The starting design was a 75-residue minibinder, modelled with its first two strands, first helix and several loops against a mostly helical, lysine-rich surface of the putative carboxylesterase BioH from Hydrogenothermaceae.

Target sequence: MRKIFIHGWGFSKNIWSNYFYLDDAEFLSLPFHGGSREYTSIESFADYLSKSINQPTTLIGWSLGASVSVLTALKNKNVKKLILIGFSPKFEDEKLGSPKASIKAFMLNLKKDFEKTVRNFRVSAVEKDPLCPVPEKEGSIALLNDFISLDLREALESVECETHILHGINDKIVNKEAAFFTNQKIKNSQLYLFDSHHAPFLDRDVLEIVYQ

Starting binder sequence: MKPDGYYVLLRRNFEGREKIDILGPLDTEEEAKELVKELREFFKEEGDDDYYPTREENYEILKSDDEEFILIMKE

Computed backbone of the complex, before any changes:
């Protein structure tokens, strides 16, 4: 089955470098993160991805990439399986994501010193600064603003495909309550909790779940 | 562990309990003061002073090597 890996904001497809040897895997770049500079909204990007899927496909989405994966699955029945890693259905939320004050402070710092703020974010998220190119400033901020405005809480009930929810219990970016909420909303889902941070796939191999 | 620098500690009420948001790091105390000013101005439009406080006493600036900051981070 075709597999598409979608990274999170502030990183690149290089976050998946341990999986680049997989013959049936594709590694999609987010807009302004090595991908297209033609961008209007997360919804239109998900629609564009949806229209490129014409065979049974597994989407492996991390953080913002998980939100794109959910949106794509809601538009295309050829998405047979979802792997959602560090996913929040509503990122601007005290319980399911991050508080408004934290998000506002981050956005202000991005405008003042973009590269330093991105690198500090990476350390907060995955406890290191991986070898990912820094994304394009203006476009990635626009993408982040669209992500902050996204609310998928009700839409999750419409996800019918097999879904695997992977979450680090020590995730400092998205509270693990988001994983519990998502598991309760998606009928055909299984929850996996790891003693890890925002990117459990960096601490351990998740291929058993991907190929399950 | 938090990177070295200055942090803004925002104390607010969430669901009847005190919550501390830890914002930063900033390179200088002046940058931290500006962040406080910008947040207080931003929250004036929210209309919920307990949850999004606009008063100066809800904001504290601490350096990462400050004994109070280190103690708070251990809690």
């Amino acid at each position: 089955m075709r597999k598409i890996f979608i990274h999170g904001w502030g990183f690149s497809k290089n976050i998946w470098s341990n999986y680049f040897y997989l013959d049936d895997a594709e590694f999609l770049s987010l807009p302004f993160h090595g991908g297209s500079r033609e961008y209007t909204s997360i919804e239109s990007f998900a629609d564009y991805l949806s229209k490129s899927i014409n065979q049974p496909t597994t989407l492996i989405g991390w953080s913002l990439g998980a939100s794109v994966s959910v949106l794509t699955a809601l538009k295309n029945k050829n998405v047979k399986k979802l792997i959602l890693i560090g996913f929040s259905p509503k990122f601007e939320d005290e319980k399911l994501g991050s508080p408004k004050a934290s998000i506002k402070a981050f956005m202000l710092n991005l405008k003042k010193d973009f590269e330093k703020t991105v690198r500090n974010f990476r350390v907060s998220a995955v406890e290191k600064d991986p070898l990912c190119p820094v994304p394009e400033k203006e476009g990635s901020i626009a993408l982040l603003n669209d992500f902050i405005s996204l609310d998928l809480r009700e839409a999750l009930e419409s996800v019918e495909c097999e879904t695997h929810i992977l979450h680090g219990i020590n995730d400092k970016i998205v509270n693990k309550e988001a994983a519990f909420f998502t598991n309760q909303k998606i009928k055909n889902s299984q929850l996996y909790l790891f003693d890890s941070h925002h990117a459990p796939f960096l601490d351990r191999d998740v291929l058993e779940i991907v190929y399950q | 562990m938090k990177p070295d620098g200055y942090y803004v500690l925002l104390r607010r009420n969430f669901e009847g309990r005190e919550k501390i948001d830890i914002l930063g790091p900033l390179d200088t105390e002046e940058e931290a003061k500006e962040l406080v000013k910008e947040l207080r101005e931003f929250f004036k439009e929210e209309g919920d002073d307990d949850y999004y406080p606009t008063r100066e006493e809800n904001y504290e600036i601490l350096k990462s090597d400050d004994e109070e900051f280190i103690l708070i981070m251990k809690e």

Binder residues L23, L35, L39, F42 and F43 formed a nonpolar patch over the target stretch from K100 to A105. Around it, salt bridges joined binder R12 and K19 to target E94, and binder E15, D27 and E46 to target K95, K116 and K100, respectively. Nothing was measured in a laboratory: all structures and outcomes were computed predictions. Each trial modified the best design up to that point, called the working design.

Trial 1 substituted L to A at position 10, E to S at position 46 and E to M at position 68. Binder L10 had grazed target A101, E46 had paired with target K100, and E68 had made no steady contact. Predicted binding fell sharply relative to the working design. The variant could not be placed confidently on the target; the missing salt bridge may have contributed, but the substitutions were not separated.

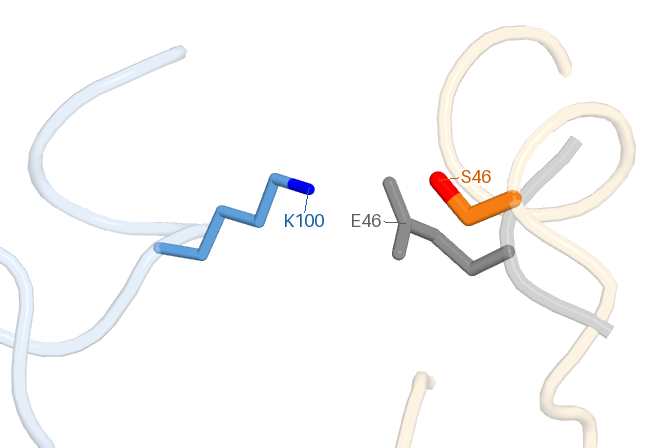
E to S at position 46 beside target K100, with the old side chain gray, the new one orange and the target blue. Dashes in these pictures mark polar contacts in a single prediction; the text goes by what most predictions agree on, which may be fewer bonds.

Trial 2 substituted L to E at position 26, a loop site that had only brushed target N109. Binding was predicted to improve greatly, and the variant became the working design. E26 formed a hydrogen bond with target N109 and a salt bridge with target K112, while binder Y52 gained contacts with target A101 and the K100 backbone. A carboxylate probably suited this polar, positive patch better than leucine.

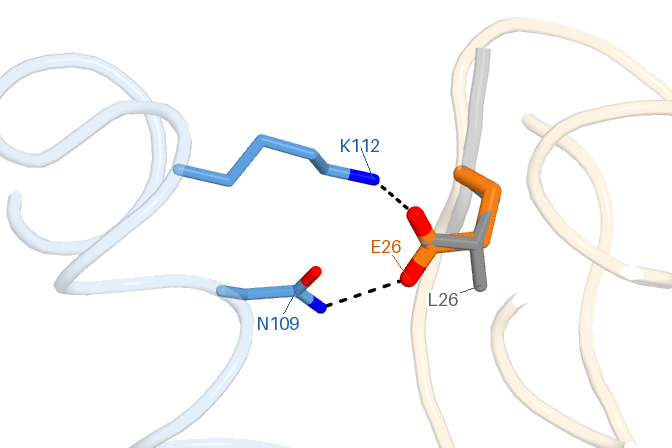
L to E at position 26, with target N109 and K112.

Trial 3 substituted R to Q at position 12, in the first strand, where arginine had paired with target E94. The variant was predicted to be a weaker binder and was dropped. Q12 made no steady contact, and binder D21 now lay near target E94, suggesting that an attraction had given way to repulsion between acids.

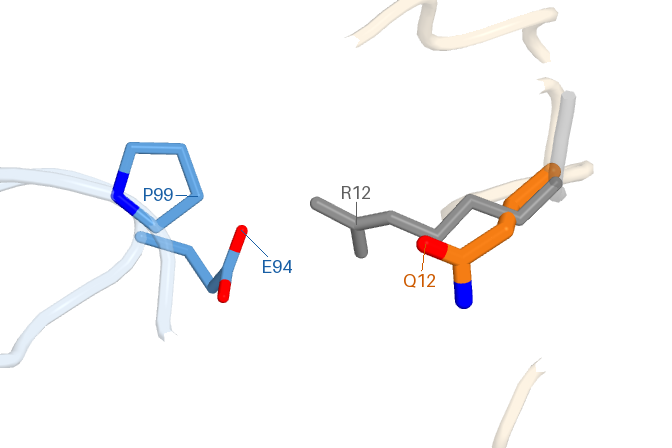
R to Q at position 12, with target E94 and P99.

Trial 4 substituted L to Y at position 23, G to T at position 24 and Y to S at position 52. Binder L23 had rested on target A101, S102 and A105, G24 had skimmed target N109, and Y52 had engaged target E94, K100 and A101. The modelled grip loosened greatly, and the variant was discarded. No reliable bound arrangement emerged; crowding at position 23 and loss of the ring at 52 were both plausible causes.

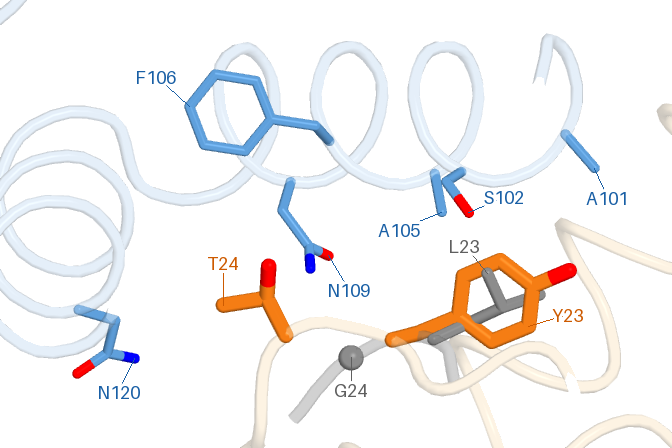
L to Y at position 23 and G to T at position 24, with target residues including A101, S102, A105 and N109.

Trial 5 substituted M to L at position 1, which had lightly touched target V123. Predicted binding stayed about level, and the working design was retained. Leucine made the same marginal contact, so this terminal site apparently distinguished little between the two nonpolar side chains.

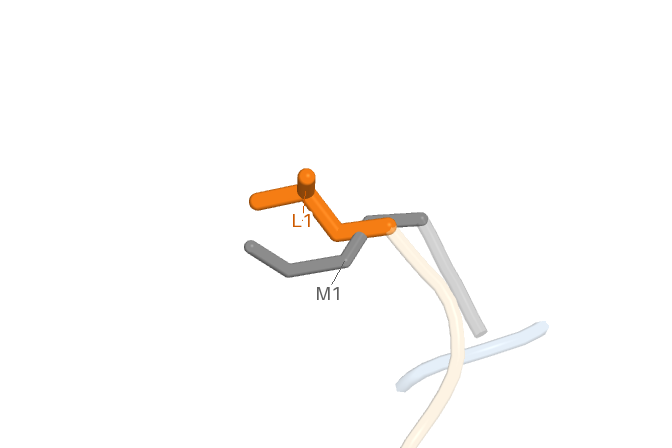
M to L at position 1, with no target residue near enough to draw.

Trial 6 substituted L to F at position 23, the second-strand site facing target A101, S102 and A105. Binding was predicted to deteriorate severely, so leucine stayed. F23 touched the same residues, but binder P3 lost contact with target N120 and V123, and binder P25 with N120. The larger ring may have shifted the binder enough to lift that edge.

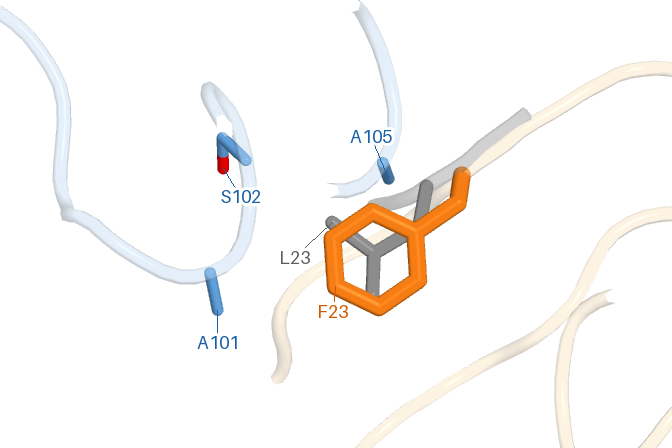
L to F at position 23, with target A101, S102 and A105.

Trial 7 substituted E to F at position 38, F to W at position 42 and F to L at position 43, all in the first helix. E38 had lain against target L108, F42 against target K100 and K104, and F43 against target K100 and A101. The variant was a weaker binder in the prediction and was not kept. F38 additionally reached target K104 and W42 kept the old partners, but L43 made no steady contact. Extra bulk nearby perhaps failed to compensate for the ring lost at 43.

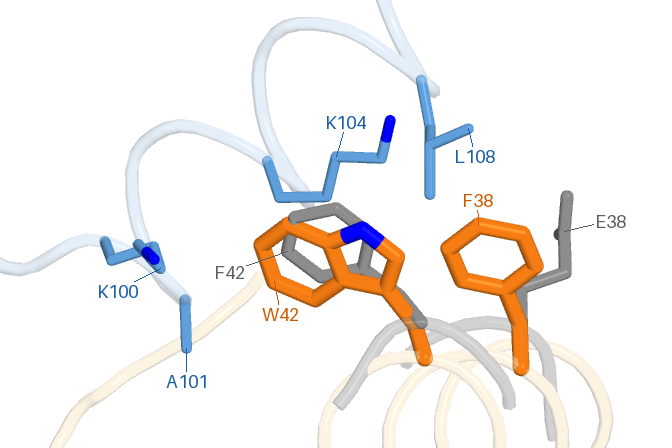
F to W at position 42 and E to F at position 38, with target K100, A101, K104 and L108.

Trial 8 substituted K to E at position 19, L to Y at position 23 and E to V at position 46. Binder K19 and E46 had formed salt bridges with target E94 and K100, respectively, and L23 had covered target A101, S102 and A105. The computed hold slackened drastically, and the variant was set aside. Its placement was uncertain, and any of the changes could have been responsible, since they reversed a paired charge, enlarged a packed side chain and removed another paired charge.

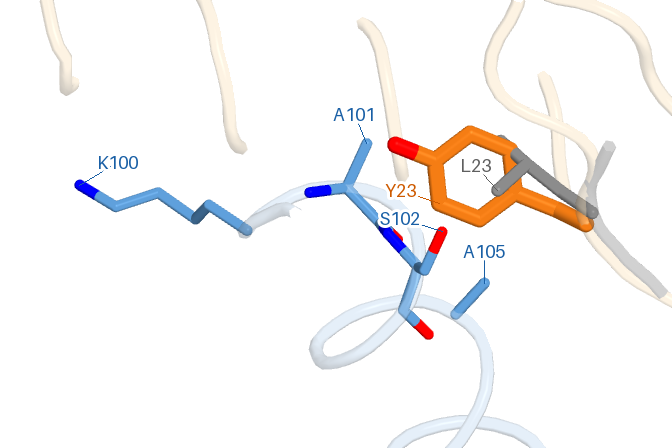
L to Y at position 23, overlaid on the earlier design's pose, with target K100, A101, S102 and A105.

Trial 9 substituted P to I at position 3, Y to D at position 51 and I to V at position 61. In the binder's loops, P3 had touched target N120 and V123, and Y51 had hydrogen-bonded to target E94; I61, in the third strand, had no steady partner. Predicted binding rose, and this variant became the working design. I3 kept the proline's contacts, D51 and V61 made no steady ones, and binder E31 gained a salt bridge with target K112. Isoleucine may have fitted better against the target's valine, although no substitution could be credited individually.

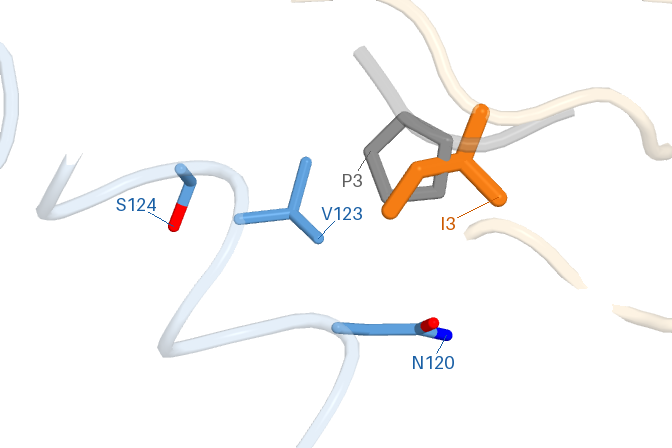
P to I at position 3, with target N120, V123 and S124.

Trial 10 substituted K to M at position 19, K to E at position 44 and E to L at position 57. Only K19, in the second strand, had held a steady partner, target E94. Binding was expected to worsen greatly, and the working design stood. None of the new side chains engaged the target, and despite some gains elsewhere, binder I3 and E31 lost their contacts. Removal of the charge facing target E94 was a likely contributor.

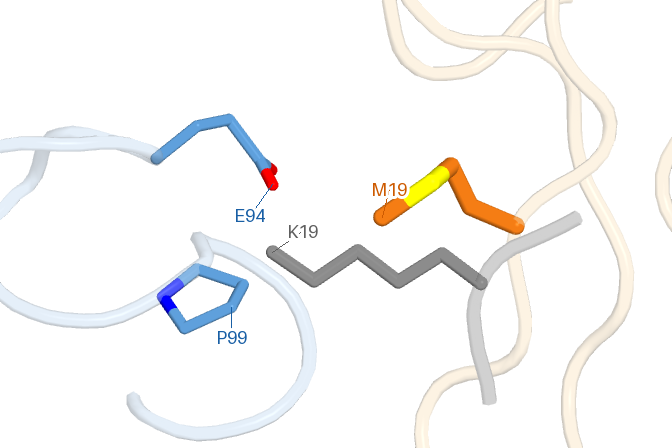
K to M at position 19, with target E94 and P99.

Trial 11 substituted L to I at position 10, F to M at position 42 and E to K at position 46. Binder L10 had grazed target A101, F42 had lain along target K100 and K104, and E46 had paired with K100. The variant was predicted to be a much weaker binder and was rejected. I10 still grazed A101, M42 touched target K104 and L108, K46 had no steady partner, and binder I3 lost its contacts. A lysine facing target K100 was plausibly unfavorable, but was not tested alone.

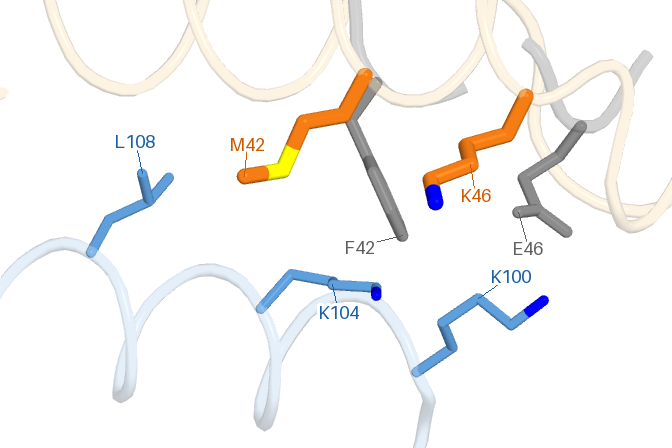
F to M at position 42 and E to K at position 46, with target K100, K104 and L108.

Trial 12 substituted L to Q at position 10, the first-strand site in slight contact with target A101. The modelled grip loosened, so leucine was kept. Q10 touched A101 just as lightly, while binder Y52 stopped packing against target K100. These contacts explained little, though a polar group may have disturbed the binder's own packing.

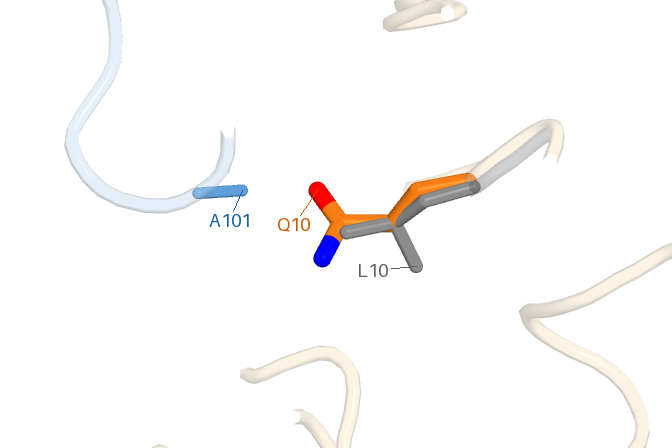
L to Q at position 10, with target A101.

Trial 13 substituted K to E at position 44, a first-helix site without steady target contact. Computed binding was essentially flat, and the substitution was not carried forward. E44 also lacked a partner, suggesting that this reversal alone had not caused the loss in trial 10.

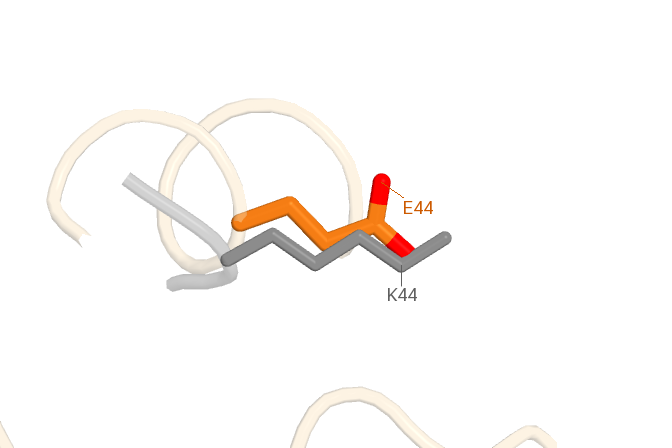
K to E at position 44, with no target residue near enough to draw.

Trial 14 substituted L to K at position 23, where leucine had nestled against target A101, S102 and A105. Binding was predicted to deteriorate steeply, and the variant was dropped. No dependable pose was found, probably because a charged side chain was poorly suited to an alanine-lined surface flanked by lysines.

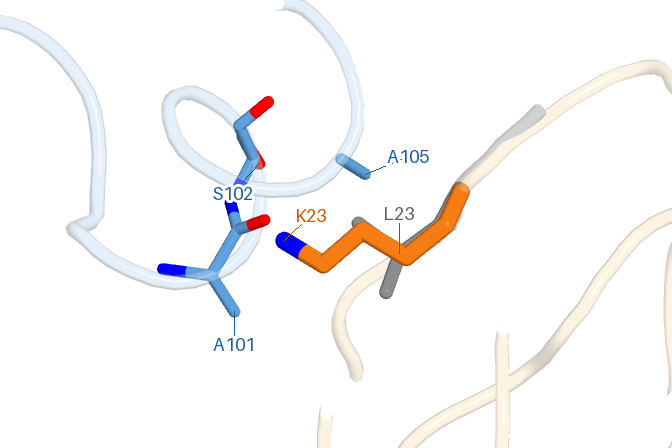
L to K at position 23, overlaid on the earlier design's pose, with target A101, S102 and A105.

Trial 15 substituted L to Q at position 10, K to M at position 19 and E to K at position 29. Binder L10 had brushed target A101, K19 had paired with target E94, and E29 had no steady contact. The variant was computed to be a far weaker binder and was not adopted. Q10 still brushed A101, while M19 and K29 had no steady partners. The loss exceeded that from Q10 alone, again pointing to the missing salt bridge, although K29 could not be excluded.

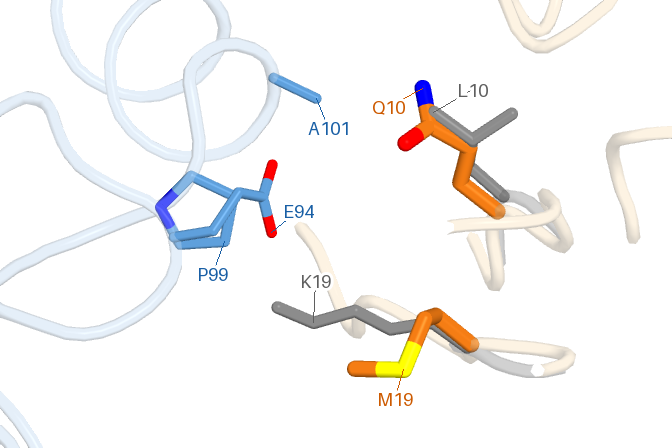
K to M at position 19 and L to Q at position 10, with target E94, P99 and A101.

The best design overall came from trial 9 and carried E26 together with I3, D51 and V61. Its interface was modelled with confidence, and its predicted binding was far better than that of the starting design.

Final binder sequence: MKIDGYYVLLRRNFEGREKIDILGPEDTEEEAKELVKELREFFKEEGDDDDYPTREENYEVLKSDDEEFILIMKE

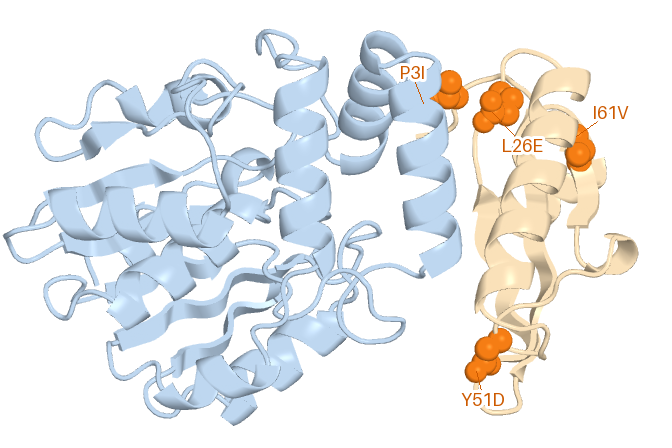
The final complex, with the target pale blue, the binder pale orange and side chains differing from the start as orange spheres.

Overall, the predictions favored a nonpolar center ringed by complementary charges. In the center, they favored leucine at binder position 23 over target A101, S102 and A105, leucine at 10 and, on evidence from combined substitutions only, phenylalanines at 42 and 43 along target K100. At the rim, the clearest gain came from an acid at 26 facing target N109 and K112. Positive side chains at 12 and 19 facing target E94 were also favored, as were an acid at 46 facing target K100 and possibly isoleucine at 3 against target V123, though of these only position 12 was tested alone. The changes to avoid were an aromatic ring or lysine at 23, glutamine at 10, and removal or reversal of the charges paired with target E94 and K100.